Tuning a minibinder against a replicative DNA helicase

The target is a replicative DNA helicase from Bacillaceae, possibly just one domain of it: MTSKLFNQEAEQAVLGAILVEGSLIHECTLLPMHFSPGSHQLIFQAMRGVGGSRQEVDIVSVTTKLGDLLGQVGGLNYLCDLADTVPTTANFTFYEGSI

The starting binder is a helical miniprotein of 94 residues: MIEALREILRFVKRVDSEEKQLAVLKLFSAEKQEIEAAMSGKTSRRARRRRRREIRRLYRRLKRLMSRRELRRMLRGVRRYLRRLRAELRRKAQ

Predicted structure:
Amino acid sequence: MTSKLFNQEAEQAVLGAILVEGSLIHECTLLPMHFSPGSHQLIFQAMRGVGGSRQEVDIVSVTTKLGDLLGQVGGLNYLCDLADTVPTTANFTFYEGSI
Amino acid sequence: MIEALREILRFVKRVDSEEKQLAVLKLFSAEKQEIEAAMSGKTSRRARRRRRREIRRLYRRLKRLMSRRELRRMLRGVRRYLRRLRAELRRKAQ
Repeated sequence: MTSKLFNQEAEQAVLGAILVEGSLIHECTLLPMHFSPGSHQLIFQAMRGVGGSRQEVDIVSVTTKLGDLLGQVGGLNYLCDLADTVPTTANFTFYEGSI
Repeated sequence: MIEALREILRFVKRVDSEEKQLAVLKLFSAEKQEIEAAMSGKTSRRARRRRRREIRRLYRRLKRLMSRRELRRMLRGVRRYLRRLRAELRRKAQ
């Protein structure tokens, strides 16, 4: 058995960028399994669900999609922290590649 | 634009209930979408009227949930962001 090593900062940058600019979900080639198990996978799955329904991806729509799972991912505070982490969305491809 | 967004997010993190947090974020999202719709012209009149009604309802709700000081602080941040958004969309149209 070998544990996959995860790059938490890259994961946070990708998720934060998508929260700031929701259209990036459609440019993202990652799968939920590429993220750390737990909160990041749940958040990314919610983003895919919102995007797949052709809804705009943002903190509100992701929160609604998460529903009862919101507490498990750290609540609205963590989603706000993710969005606050991103200095620019222009480097999305670099962040994505670091996962 | 990012700094204006961060100001709103910091305000949201400081309020004392998830109900207030969500109401502020819903108001912010609806106001942003209304400016985008007004500048693009691609959204139906019915959808825009529905959004404007939702915005009014959210303002009334927040007036009941927040002190005058909290409300003023929130509105200052949201209005600052929306002014910058409007300016940005005008530049892109050129």

The site on the target mixes nonpolar residues, including V20, I59, V60, L76, C80 and A83, with the acidic side chains of E56, D58, D81 and D84. The binder's first helix lies against target V20 and the stretch from C80 to V86. Its second helix runs from target L76 and N77 past V60 to a loop carrying D58 and E56.

All structures and outcomes here are computed predictions, not laboratory measurements. Each round makes one or more swaps in the working design, the best binder so far, and is judged against it.

Round 1 pairs R6K with K32L. In the first helix, R6 forms a salt bridge with target D84 and hydrogen bonds to the backbone of D84 and V86. In the second, K32 pairs with target E56. Predicted binding is much weaker, and the variant has no reliable placement on the target. Leucine cannot replace the charge of K32, which may matter, but the two swaps are not separated.

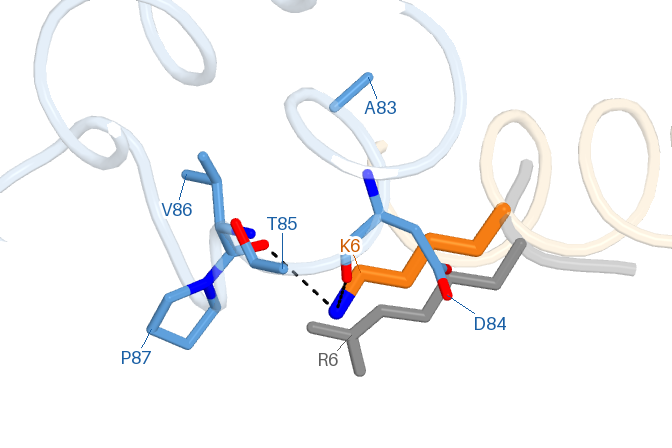
R6K beside target D84 and V86, with the old side chain in gray, the new one in orange and target residues in blue. The close-ups each come from a single predicted structure, whose polar contacts are dashed; a bond that most other predictions lack is treated as absent in the text.

Round 2 tries L9K, at a first-helix leucine that rests against target C80, A83 and D84. Predicted affinity decreases sharply, leaving no trustworthy pose. The likely cost is pushing a charged group into a largely nonpolar contact, even with acids nearby.

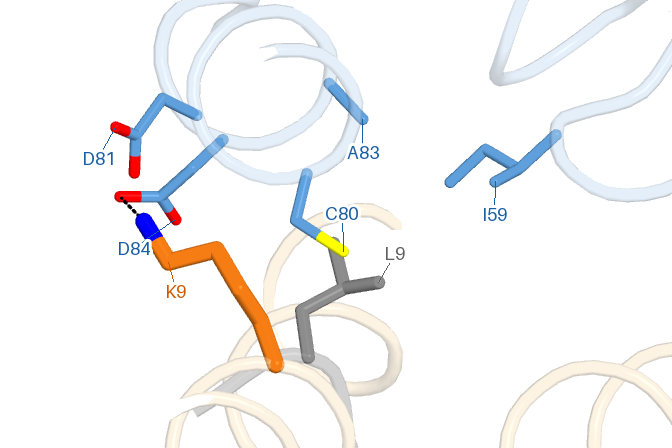
L9K with target I59, C80, A83 and D84.

Round 3 puts aromatic rings on the second helix with E18F and K32Y. E18 lies against target L76, and K32 bridges to target E56. The variant comes out far behind in the prediction, and its contacts cannot be read with confidence. Either the added bulk or the missing salt bridge could be responsible.

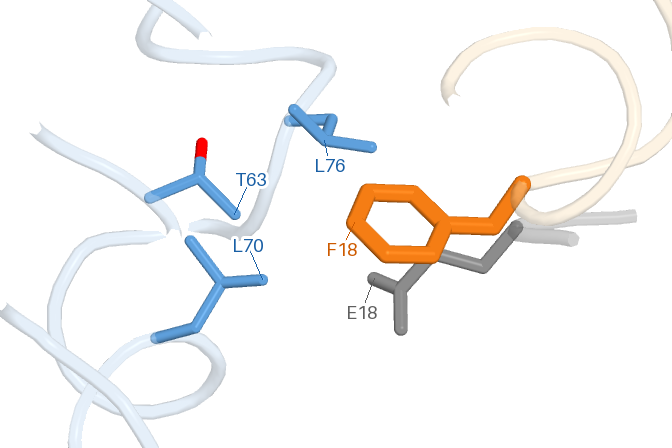
E18F near target T63, L70 and L76, with the variant laid onto the earlier pose.

In round 4, S29D replaces a second-helix serine that hydrogen bonds to target D58. The swap is computed to be strongly unfavorable, and no convincing complex emerges. Aspartate probably turns a hydrogen bond into repulsion between neighboring negative charges.

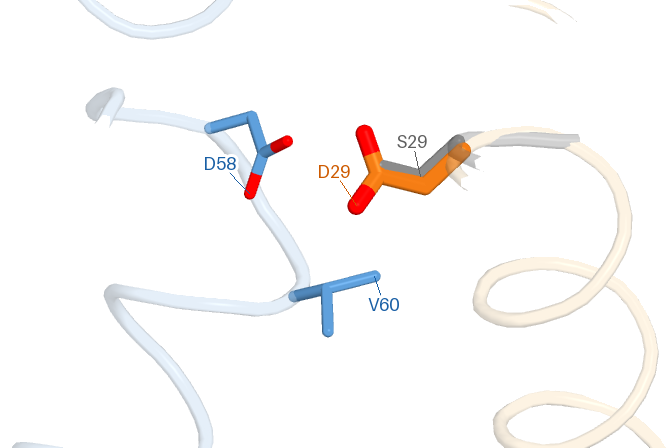
S29D overlaid on the earlier pose, beside target D58 and V60.

Round 5 combines L9F and Q21E. L9 sits on target C80, A83 and D84, while Q21, in the second helix, touches target L76 and hydrogen bonds to N77. This variant is predicted to bind much worse, with no dependable pose. Glutamate loses the amide's hydrogen bond donor and brings negative charge to an acidic surface, though this round alone cannot assign the blame.

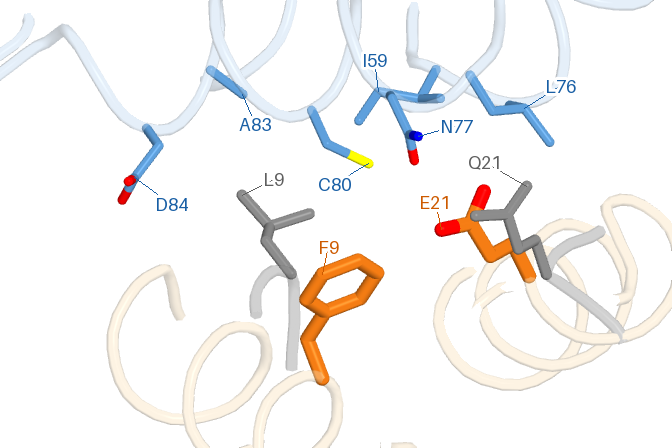
L9F and Q21E overlaid on the earlier pose, with target L76, N77, C80 and A83.

Round 6 makes Q33A, trimming a second-helix glutamine that only grazes target E56 and D58. Predicted affinity is essentially unchanged, and the swap is not kept. A33 has no lasting contact, while binder I2 picks up one with target T88. The glutamine seems to contribute little.

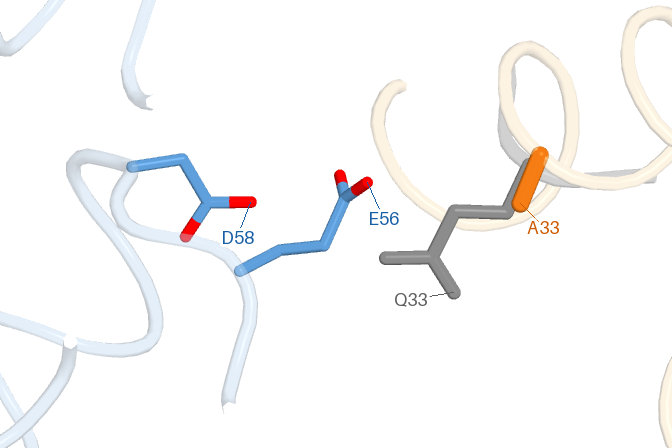
Q33A near target E56 and D58.

Round 7 takes L9F alone, again replacing the leucine on target C80, A83 and D84. It comes out level in the prediction, so leucine stays. The ring keeps C80 and A83 and reaches target I59 in place of D84. Position 9 apparently accepts a larger side chain if it is nonpolar. That points to Q21E, alone or in combination, as the trouble in round 5.

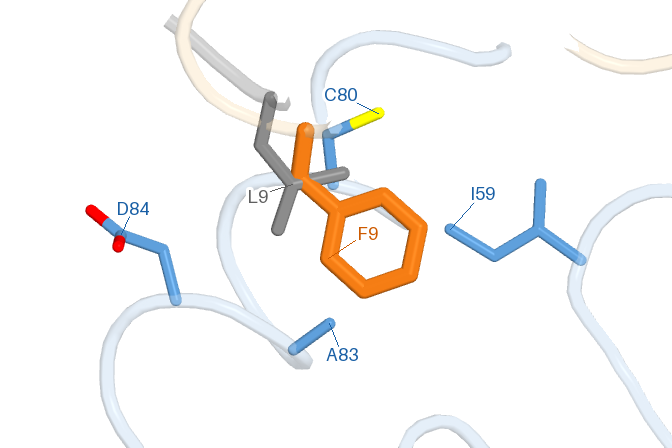
L9F among target I59, C80, A83 and D84.

Round 8 brings L5T and K32E. L5, in the first helix, leans on target V20, and K32 pairs with target E56. Predicted binding is far weaker, and the binder's position becomes uncertain. Both swaps are plausible causes: threonine offers V20 less nonpolar surface, and glutamate sets an acid opposite E56.

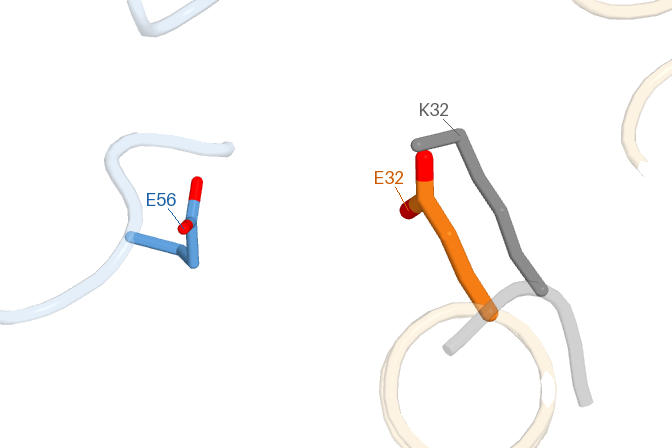
K32E beside target E56.

Round 9 makes K32P and E36Q. Both second-helix residues face target E56, K32 as a salt bridge partner and E36 as a nearby like charge. Predicted affinity decreases, so the starting sequence remains the working design. Neither new residue holds a target contact. Losing the bridge, along with proline's tendency to disrupt helices, probably outweighs any relief from neutralizing E36.

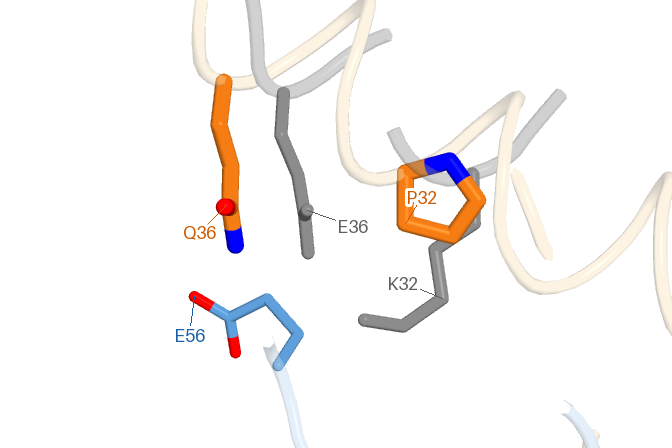
K32P and E36Q with target E56.

Round 10 tries L5Y, at the leucine that touches target V20. Predicted binding is stronger, and Y5 enters the working design. Tyrosine still lies against V20, while binder L9 loses its contact with target C80. The broad ring may cover the valine more fully, although no new partner appears to explain the gain.

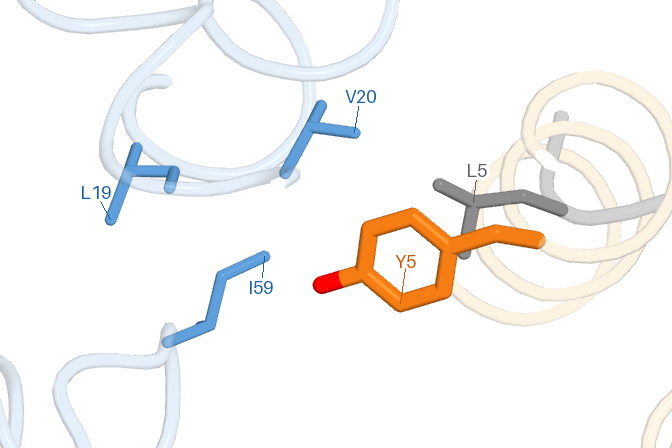
L5Y with target L19, V20 and I59.

Round 11 combines M1W and R6K. M1, at the binder's tip, has no regular partner, while R6 holds target D84 and the backbone of V86. The prediction shows no real change, and neither swap is adopted. W1 reaches target V20. K6 preserves the backbone hydrogen bonds and the packing on D84, but salt bridges to D84 are lost from both position 6 and binder K13. These changes may offset each other, or each may matter little.

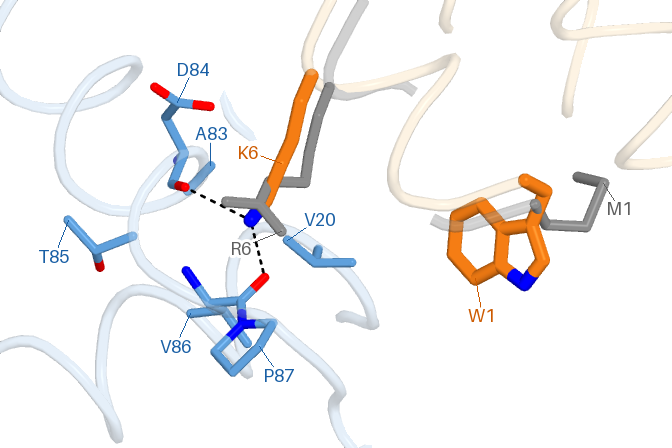
R6K and M1W with target V20, D84 and V86.

Round 12 pairs R6K with I35L. R6 has the same hold on target D84 and V86, and I35, in the second helix, makes no sustained contact. The pair is computed to be favorable, and both swaps carry forward. K6 again keeps the backbone bonds without the salt bridge, and L35 stays off the target, so the contacts do not explain the gain. Since lysine is acceptable here, K32L becomes the likelier culprit in round 1.

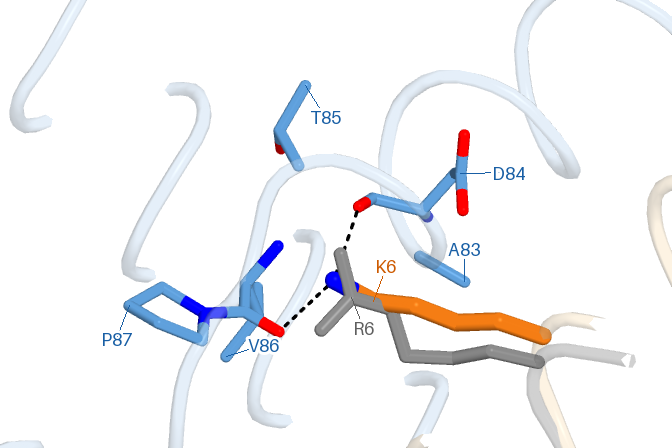
R6K beside target residues A83 through P87.

Round 13 makes K92R, at a fourth-helix position with no stable target contact. Predicted binding holds steady, and the swap is set aside. Arginine keeps the charge and likewise finds no partner.

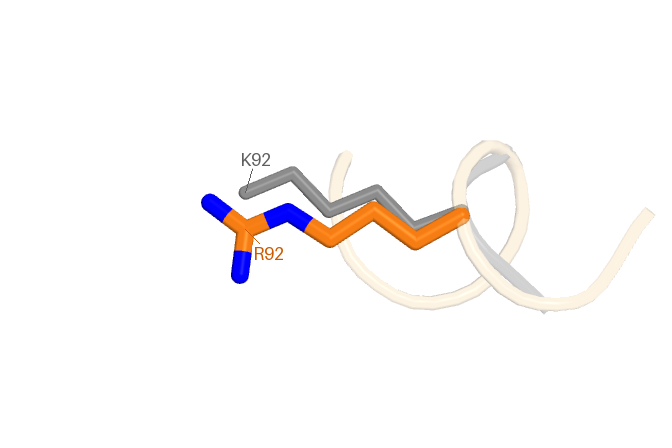
K92R, with no target residue close enough to draw.

Round 14 makes F28Q and E36R in the second helix, K63R in the third and R73E in the fourth. Of the old residues, only E36 consistently meets the target, close to the like charge of E56. Predicted affinity increases, and all four join the working design. R36 forms a salt bridge with E56, the other three remain out of contact, and binder R10 gains packing against target D84. Removing the repulsion is an appealing explanation, but E36R is not tested alone.

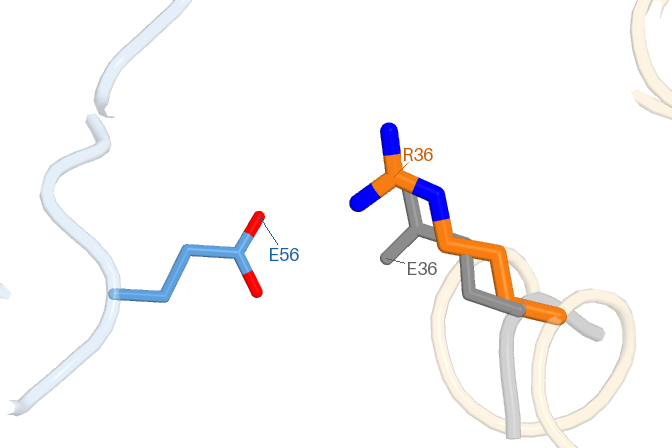
E36R beside target E56.

Round 15 tries E34Y, at a second-helix glutamate that does not engage the target. The variant ties in the prediction and is not kept. The tyrosine makes no lasting contact either, so its ring presumably adds nothing to the interface.

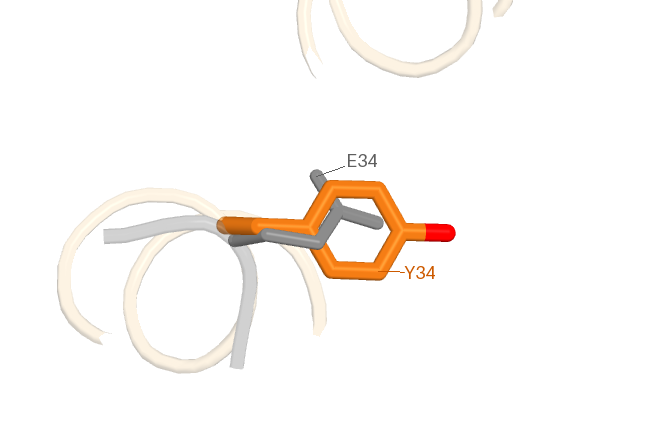
E34Y, with no target residue within drawing range.

Round 16 puts E34Y and K92R together, both at positions without a target partner. Predicted affinity is about the same, and the working design stands. Neither new side chain settles on the target, in keeping with the single swaps.

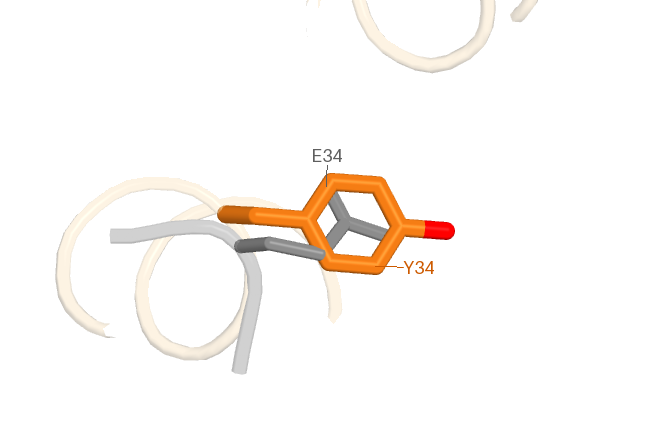
The E34Y swap, with no target residue near enough to show.

Round 17 makes L9V, K13Q, L25Y and K26I. In the first helix, L9 now touches target C80 and A83, and K13 lies on C80 while bridging to D81. In the second, L25 brushes target I59, V60, L76 and C80, and K26 rests on V60. The variant is predicted to bind far worse and has no credible pose. A shorter side chain at 9, a lost charge at 13 or crowding at 25 could each contribute, and K26I cannot be excluded.

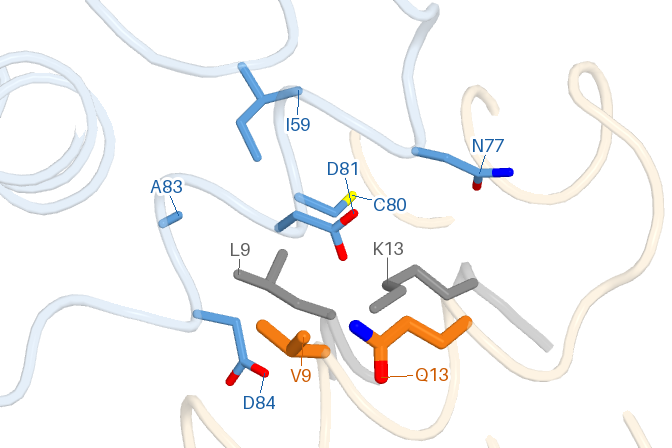
L9V and K13Q overlaid on the earlier pose, with target I59, C80, D81 and A83.

Round 18 makes R36N, replacing the arginine that pairs with target E56. The swap is computed to be roughly neutral, and arginine stays. N36 has no persistent contact, so the salt bridge appears dispensable. If position 36 helped in round 14, removing the acid probably mattered more than adding a base.

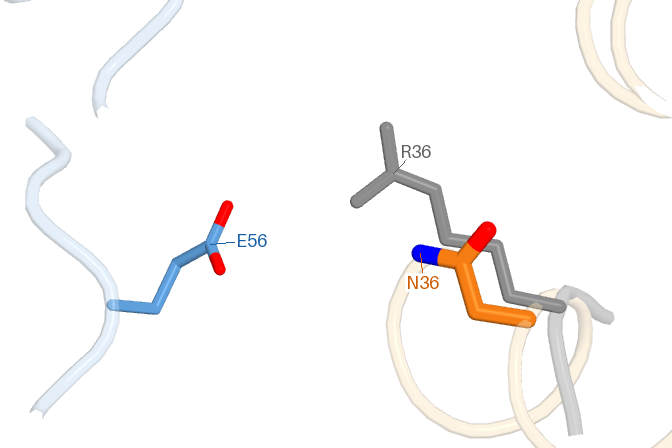
R36N beside target E56.

Round 19 combines Y5K, R10N, K13E and K32R. Y5 covers target V20, while binder R10, K13 and K32 form salt bridges with target D84, D81 and E56, respectively. Predicted affinity decreases steeply, and the binder cannot be placed reliably. Likely costs include a charge against V20, a lost partner for D84 and an acid facing D81. The effect of the conservative K32R cannot be separated from these.

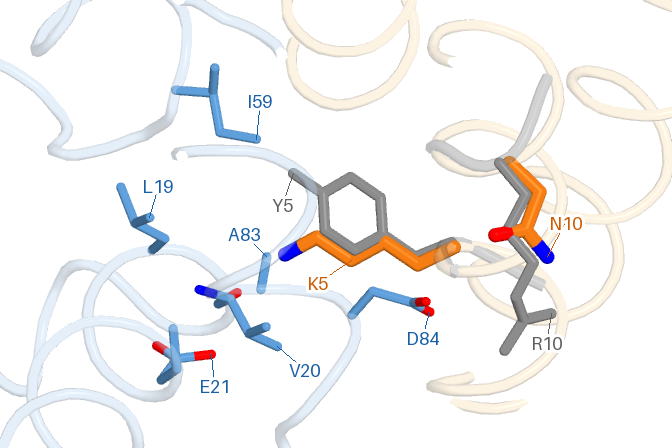
Y5K and R10N overlaid on the earlier pose, with target V20, I59, A83 and D84.

The best design overall is the one from round 14, carrying L5Y, R6K, F28Q, I35L, E36R, K63R and R73E. It is predicted to bind far better than the start, with a confidently modelled interface. Its sequence is: MIEAYKEILRFVKRVDSEEKQLAVLKLQSAEKQELRAAMSGKTSRRARRRRRREIRRLYRRLRRLMSRRELREMLRGVRRYLRRLRAELRRKAQ

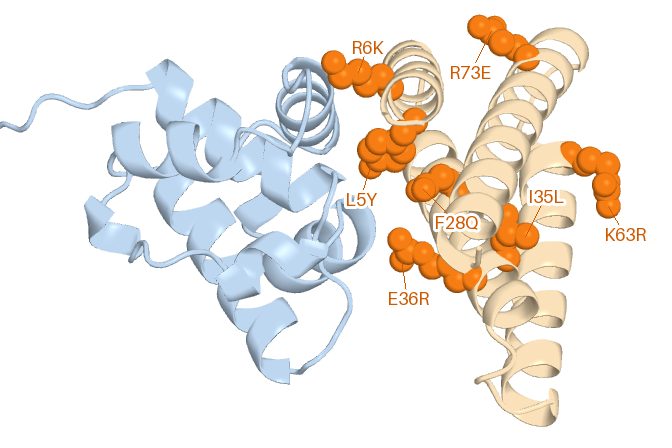
The whole final complex, with the target in pale blue, the binder in pale orange and side chains that differ from the start as orange spheres.

Against this target, the predictions favor nonpolar packing flanked by positive charges and hydrogen bond donors. On the binder's first helix, position 5 does best with a large ring against target V20, which binder I2 also touches. Position 9 takes leucine or phenylalanine against target C80 and A83. Lysine or arginine at 6 reaches the target backbone at D84 and V86, while binder R10 and K13 pair with target D84 and D81.

On the second helix, the predictions favor keeping the neutral donors Q21 and S29 opposite target N77 and D58, and K32 opposite target E56, although the evidence for 21 and 32 comes only from combined swaps. Binder E18 and K26 supply packing against target L76 and V60, and position 36 does about equally well with arginine or asparagine. The changes to avoid appear to be acids facing the target's acidic and polar groups, charged or small polar residues at 5 and 9, and proline within the contact helix.